Mutational analysis of a minibinder against Deinococcus TerD

A histidine projects from a strand at the centre of the binding site on the Deinococcus tellurium resistance protein TerD, with arginines on neighbouring strands and loops around them. The binder, a helical protein of 66 residues, meets this surface with its second and third helices. All structures and binding effects described here come from computation, and none has been measured.

Target sequence, possibly a single domain: MTPGANVPLTAERPGLSLVRIGLGWNFPEGTVPFDLDASALLVQPNGKLRGDEELVFYNNPSDPALSVHYGGDNTDGAGEGDDERLTVRLDRVPAEISKVVICATIHDAEDKHFGLVDGAYIRLQNLEDGEELARFELQRDFDEVTAMLFGELYRHNGAWKFRALGMGFKGGLEAVVTNFGVQVS

Starting binder: SESLRRLAKALFNFFRRVLSRYGNDRFYNSFERFFEFFEKSGDFTKDDLIFLLDFFEDFLRRLRRR

Backbone model:
Amino acid sequence: MTPGANVPLTAERPGLSLVRIGLGWNFPEGTVPFDLDASALLVQPNGKLRGDEELVFYNNPSDPALSVHYGGDNTDGAGEGDDERLTVRLDRVPAEISKVVICATIHDAEDKHFGLVDGAYIRLQNLEDGEELARFELQRDFDEVTAMLFGELYRHNGAWKFRALGMGFKGGLEAVVTNFGVQVS
Amino acid sequence: SESLRRLAKALFNFFRRVLSRYGNDRFYNSFERFFEFFEKSGDFTKDDLIFLLDFFEDFLRRLRRR
Repeated sequence: MTPGANVPLTAERPGLSLVRIGLGWNFPEGTVPFDLDASALLVQPNGKLRGDEELVFYNNPSDPALSVHYGGDNTDGAGEGDDERLTVRLDRVPAEISKVVICATIHDAEDKHFGLVDGAYIRLQNLEDGEELARFELQRDFDEVTAMLFGELYRHNGAWKFRALGMGFKGGLEAVVTNFGVQVS
Repeated sequence: SESLRRLAKALFNFFRRVLSRYGNDRFYNSFERFFEFFEKSGDFTKDDLIFLLDFFEDFLRRLRRR
């Protein structure tokens, strides 16, 4: 997929409910590896979260409606399989939520940025049968970027679709949540 | 769907014993909220079970990371 491209999810699979979100990345040889933290933002049609409880990440592993949960790190293989994962249950996402935005941020962002990351991707998988539904690979032109929106699951004409994003932020998770109407205090 | 509900309750009680032993309050609280929601709804589906098992698997993976 390319940035801004979209694919159907439920229109071609009416029974699809459980979607595994996998994020993976590597580092060039000679780079000291560092951690990325995955998050999901449940966003209203007005482009804002209803509140900070709609940010799903390691410190808030589930949204109030129990439609998204943070799965955590995958540490069982370098460069193989997804490094972070989340699960979205499409049929439980509240009607007031128009999209679920998938983000990754650099843990301890001192002198670290997405320009140092190689082979970053997001993929969607049907949790029931393991079918890969979509994949988007990040380009490397993200110097000084410390938070990245990889993609979004969104409602369109009564069905769910996925859109690739690749949008970078310099101010980490704080800049991302501020963009979506959450004030950091 | 009474059979699924009985299975879910048995699994929940098993998971509760495991989770409380390891003291991870954020994941335990999310798990408790999950089960409470299903008890109130009066319905429990295969997708509910898969979602519950996925959450528990993620918890176990976090324990092994240490």

Mutations always refer to the binder, and the residues they contact belong to the target. Each design is built on, and compared with, the best one so far, called the working design.

1. D47I/F51Y changes helix 3. Binder Asp47 rests on target Leu18, near the like charges of Asp91 and Glu128, while Phe51 lies against Leu18, His69, Thr87 and Arg89. Predicted binding is stronger, and both mutations enter the working design. Ile47 packs against Leu18, Arg89 and Glu128, and Tyr51 gives up His69 but hydrogen-bonds to the backbone of Leu66. Relief of charge repulsion and the added hydrogen bond may together outweigh the loss of a salt bridge from binder Lys46 to Glu128.

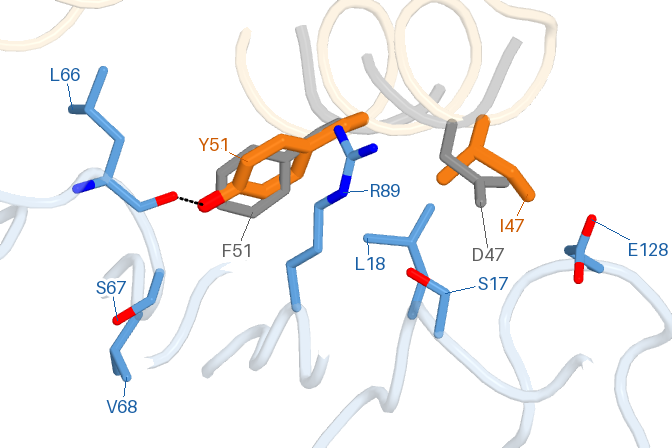
F51Y and D47I near target Leu18, Leu66, Arg89 and Glu128, with old side chains in gray, new ones in orange and target residues in blue. Each close-up shows one of several predicted models, with close polar atoms joined by dashes; the text follows the consensus of the predictions, so the two can differ.

2. F37Y/E57F replaces Phe37 in helix 2, which touches target Leu66 and Arg92, and Glu57 in helix 3, which forms a salt bridge with Arg85. The pair is predicted to be neutral and is not retained. Tyr37 hydrogen-bonds to Arg92 but leaves Leu66, and Phe57 finds no lasting partner. Either the gains and losses cancel, or neither position matters much here.

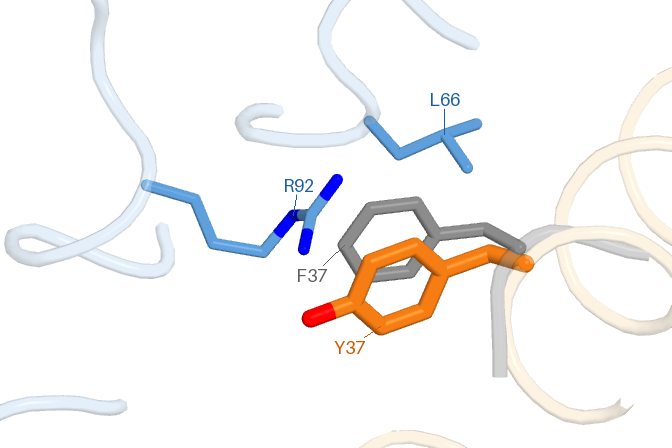
F37Y beside target Leu66 and Arg92.

3. Y51M/E57A/D58N removes the Tyr51 contacts with target Leu18, Leu66, Thr87 and Arg89, along with the Glu57 and Asp58 salt bridges to Arg85. Binder Asp58 also hydrogen-bonds to His69 and touches Gly71. Predicted binding is much weaker, and the mutations are dropped. No reliable complex emerges. Since design 2 tolerates the loss of Glu57, likelier causes are the missing aromatic ring or the removal of both acids at once.

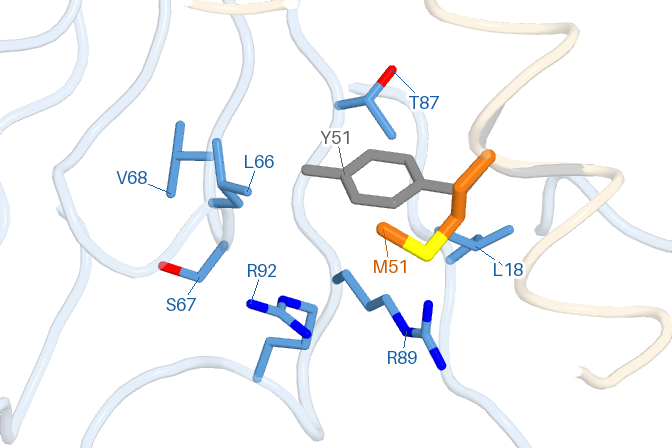
Y51M, superimposed on the working design's pose, among target Leu18, Leu66, Thr87 and Arg89.

4. F27Y/D48E/D54Y alters Phe27, which lies on target Pro61 and His69, and two acids of helix 3. Binder Asp48 pairs with Arg89, while Asp54 pairs with Arg20, hydrogen-bonds to Thr87 and touches Leu127. The modelled interface deteriorates sharply, so the working design stands. The binder's placement becomes uncertain. D54Y, which puts a bulky neutral ring in place of a short acid, is the most drastic change and a plausible cause.

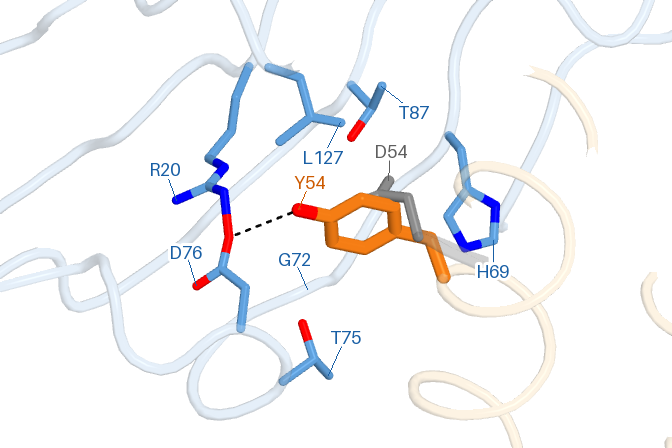
D54Y with target Arg20, His69, Thr87 and Leu127.

5. R33N/Y51S shortens Arg33, which hydrogen-bonds to the target backbone at Asp63 and Pro64, and Tyr51, which spans Leu18, Leu66, Thr87 and Arg89. This combination is predicted to weaken binding greatly and is set aside. With no dependable binding geometry, the explanation rests on chemistry: serine cannot cover the surface that tyrosine does, and asparagine may not reach the loop.

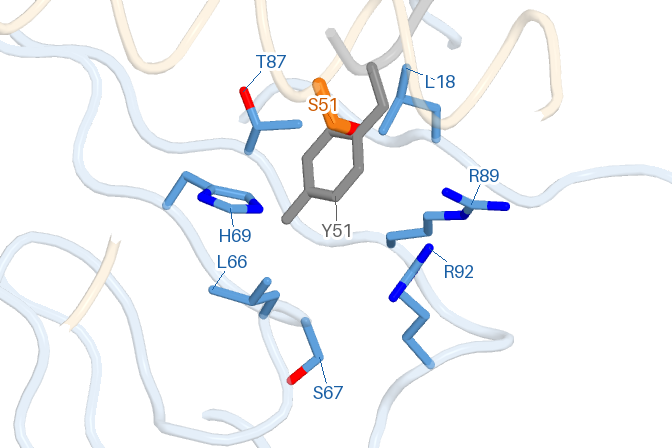
Y51S amid target Leu18, Leu66, His69, Thr87 and Arg89.

6. F34R/D58G replaces Phe34, a helix 2 contact of target Leu66, and Asp58, the partner of His69, Gly71 and Arg85. The modelled interface improves, and both mutations are carried forward. Arg34 stays against Leu66 and adds hydrogen bonds to Ser62 and His69, whereas Gly58 only grazes Tyr70, Gly71 and Gly72. Binder Tyr51 and Asp54 now pack on His69, and Glu57 gains a salt bridge to Arg20, although Ile47 leaves Arg89. Removing the side chain at 58 may let helix 3 settle closer while arginine takes over the bond to His69.

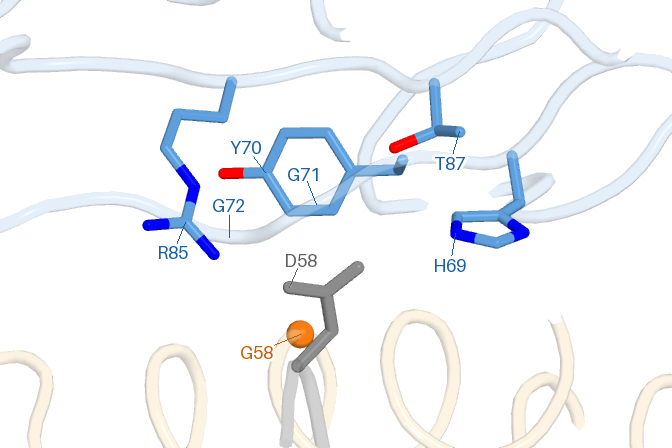
D58G opposite target His69, Tyr70, Gly71, Gly72 and Arg85.

7. R26A/R62V/R65K changes three peripheral arginines. Binder Arg26 touches target Asn59 and Pro61 and bonds to the Asn59 backbone, Arg62 rests on Tyr58, and Arg65 pairs with target Asp37 and Asp73. The set is predicted to be beneficial and joins the working design. Ala26 keeps the packing without the hydrogen bond, Val62 meets Tyr70, and Lys65 retains the Asp73 salt bridge. Binder Asp54 also gains packing on Thr87. Shorter side chains may fit this rim more easily, but the contacts do not clearly explain the gain.

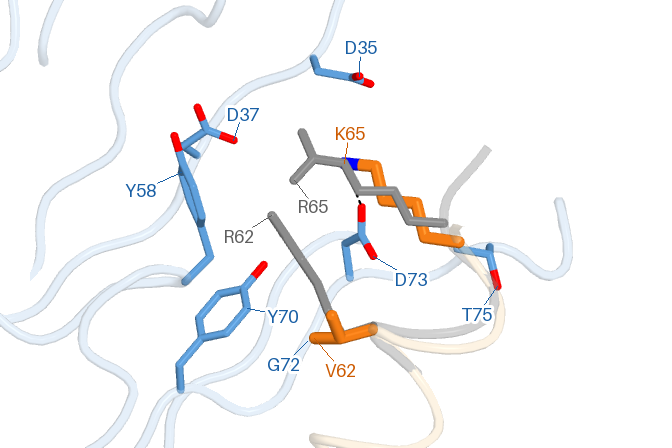
R65K and R62V near target Asp37, Tyr58, Tyr70 and Asp73.

8. R33F/R34K/I50N affects both interface helices. Binder Arg33 bonds to the backbone of target Ser62, Arg34 engages Ser62, Leu66 and His69, and Ile50 sits against Leu18 and Leu127. Predicted binding is far weaker, and none of the three is kept. The model settles on no trustworthy arrangement. Phenylalanine cannot donate the hydrogen bond, lysine bridges partners less readily than arginine, and asparagine suits leucines poorly, so any of them could contribute.

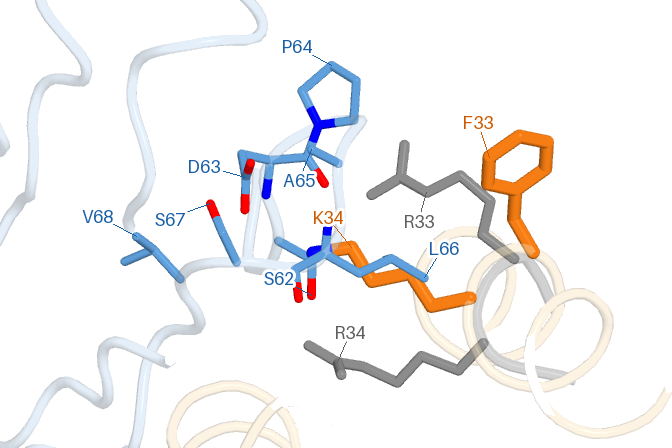
R33F and R34K, overlaid on the working design's pose, along the target segment from Ser62 to Val68.

9. R34I/R64A removes the Arg34 hydrogen bonds to target Ser62 and His69 and trims Arg64, which only brushes Thr75 and Asp76 from helix 3. The pair is predicted to be deleterious and is discarded. Ile34 retains just the Leu66 packing, and Ala64 remains marginal. Binder Tyr51 gains hydrogen bonds to His69 and the Val68 backbone, apparently without making up the loss. This suggests that arginine's polar tip matters at position 34.

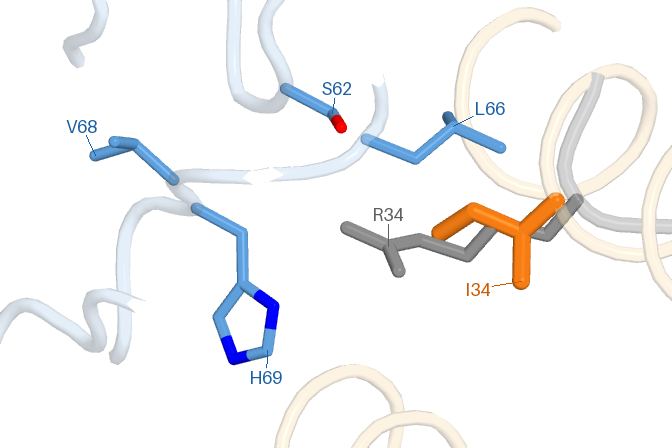
R34I facing target Ser62, Leu66, Val68 and His69.

10. D54T/R64L again changes the lightly engaged Arg64, now with Asp54, which pairs with target Arg20, hydrogen-bonds to His69 and Thr87, and touches Leu127. The modelled interface deteriorates severely, and the working design is unchanged. Thr54 holds only the His69 hydrogen bond, Leu64 has no persistent contact, and binder Arg61 loses its packing on Gly72 and Asp73. Because position 64 touches so little, loss of the carboxylate at 54 is the likelier cause.

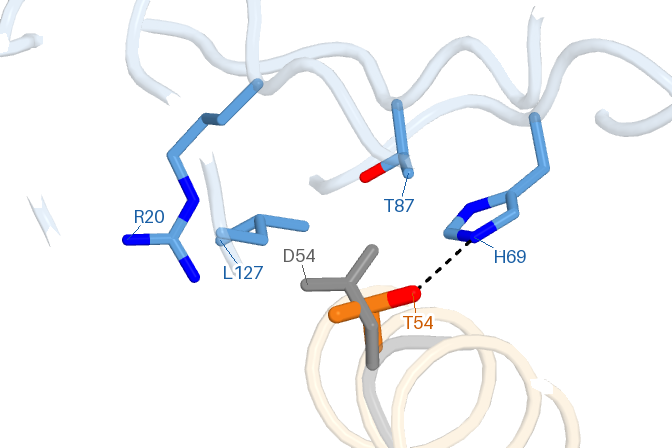
D54T with target Arg20, His69, Thr87 and Leu127.

11. R34P/D48E/F55L/E57P changes Arg34, the partner of target Ser62, Leu66 and His69, and three residues of helix 3. Binder Asp48 pairs with Arg89, Phe55 touches His69, and Glu57 pairs with Arg20 and Arg85. These mutations are predicted to weaken binding drastically and are not adopted. No credible docking is found. A proline within each interface helix probably disrupts the backbone, so little can be learned about D48E or F55L.

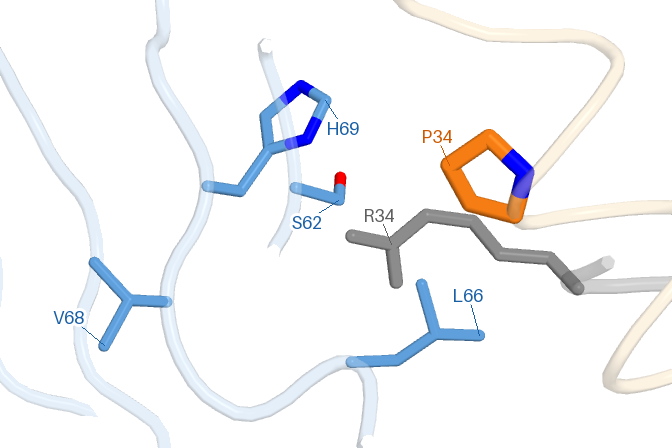
R34P near target Ser62, Leu66, Val68 and His69.

12. F27Y/S30V/F37E/K46R falls mainly on helix 2. Binder Phe27 rests on target Pro61, Ser30 skims Pro61 and Ser62, Phe37 touches Leu66 and Arg92, and Lys46 has no stable partner. Predicted binding is stronger, and all four pass into the working design. Tyr27 adds a hydrogen bond to the Tyr70 backbone, Val30 packs against Pro61 and Ser62, and Glu37 forms a salt bridge with Arg92, while Arg46 stays unengaged. Binder Arg33 shifts its backbone bond from Ser62 to Pro64, and Arg34 also releases Ser62. Closer loop packing and charge pairing may share the credit. F27Y now looks unlikely to explain the result of design 4.

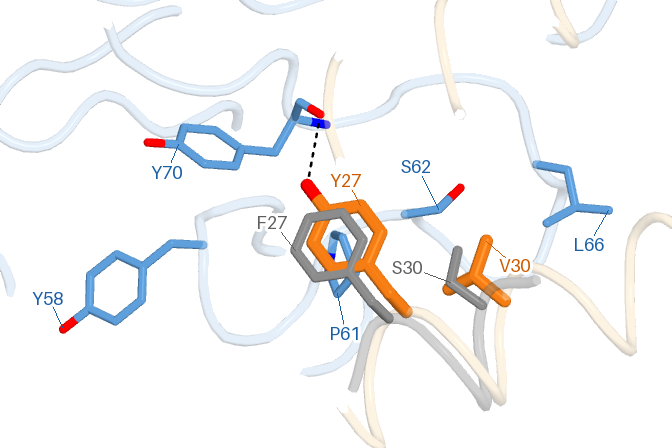
F27Y and S30V beside target Pro61, Ser62 and Tyr70.

13. D54L/G58H replaces Asp54, in contact with target Arg20, His69, Thr87 and Leu127, and Gly58, which lies lightly over Tyr70, Gly71 and Gly72. The change is predicted to be strongly deleterious and is rejected. The bound orientation is unresolved. Leucine cannot reproduce the polar bonds of aspartate, and histidine may crowd the strand, though the two effects cannot be separated.

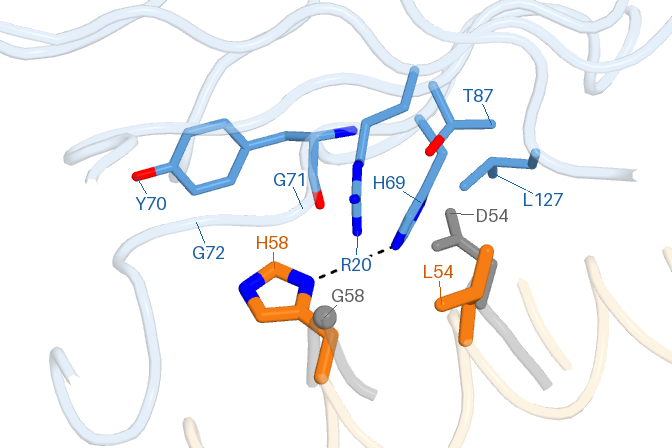
D54L and G58H opposite target Arg20, His69, Gly71, Gly72 and Thr87.

14. V30Q/I50W/R61H/R64H alters Val30, on target Pro61 and Ser62, and Ile50, on Leu18 and Leu127. It also replaces Arg61, which bonds to the Gly71 backbone and touches Gly72, Asp73 and the like-charged Arg85, and Arg64, which grazes Asn74 and Thr75. Predicted binding is much weaker, leaving the working design in place. Gln30 keeps its packing and bonds to the Ser62 backbone, but Trp50 scarcely meets Leu18 and loses Leu127. His61 keeps Gly72 and bonds to Arg85 while losing Gly71 and Asp73, and His64 makes no steady contact. Poorer leucine packing and shorter reach at 61 probably outweigh the new bonds.

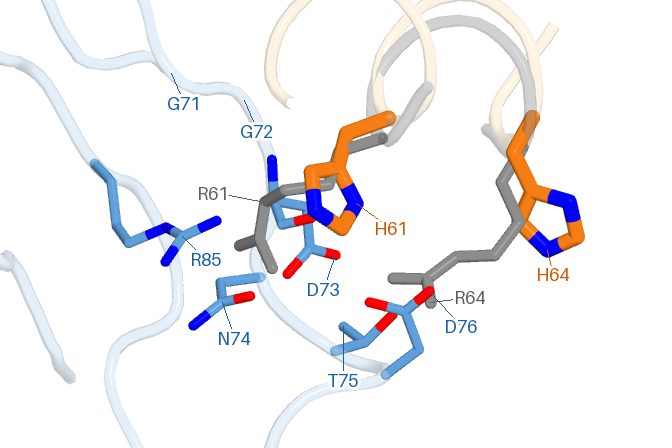
R61H and R64H near target Gly71, Gly72, Asp73, Thr75 and Arg85.

15. I50M/Y51I/D54L/E57L rewrites the middle of helix 3. Binder Ile50 and Tyr51 cover target Leu18 and its neighbours, Asp54 bonds to Arg20, His69 and Thr87, and Glu57 pairs with Arg20 and Arg85. The modelled interface deteriorates greatly, and the set is not kept. No convincing complex is obtained. An all-hydrocarbon or sulfur-containing face likely leaves the target's polar groups without partners.

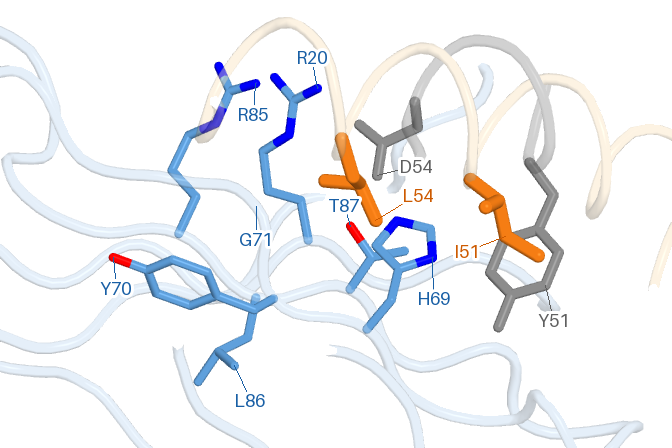
Y51I and D54L, placed on the working design's pose, against target Arg20, His69, Arg85 and Thr87.

Design 12 is the best overall, combining the mutations of designs 1, 6, 7 and 12. Its interface is modelled with confidence, and its predicted binding is far stronger than that of the starting binder.

Final binder: SESLRRLAKALFNFFRRVLSRYGNDAYYNVFERRFEEFEKSGDFTRIDLIYLLDFFEGFLRVLRKR

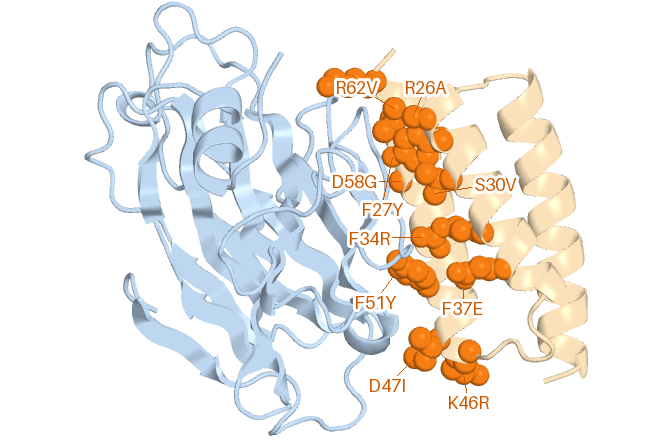
The final complex, with the target in pale blue, the binder in pale orange and side chains that differ from the start as orange spheres.

For this target, the predictions favor a binder that surrounds His69 with both polar bonds and packing, although every mutation was tested alongside others. The core appears to need a short acid at binder position 54 for target Arg20, His69 and Thr87, and an aromatic residue at 51, preferably tyrosine. Arginine is favored at 34 to reach across Leu66 to His69, branched hydrophobic residues at 47 and 50 for Leu18, and glycine at 58.

Around this core, the favored pattern places Ala26, Tyr27 and Val30 on the target's Pro61 loop, Val62 on Tyr70, and Arg33 and Arg61 within reach of the target backbone. Binder Glu37, Asp48 and Glu57 face target arginines, with Glu57 seemingly replaceable, and Lys65 faces Asp73. The predictions argue against neutral residues at 54, non-aromatic residues at 51, polar or oversized residues at 50, and prolines within the interface helices.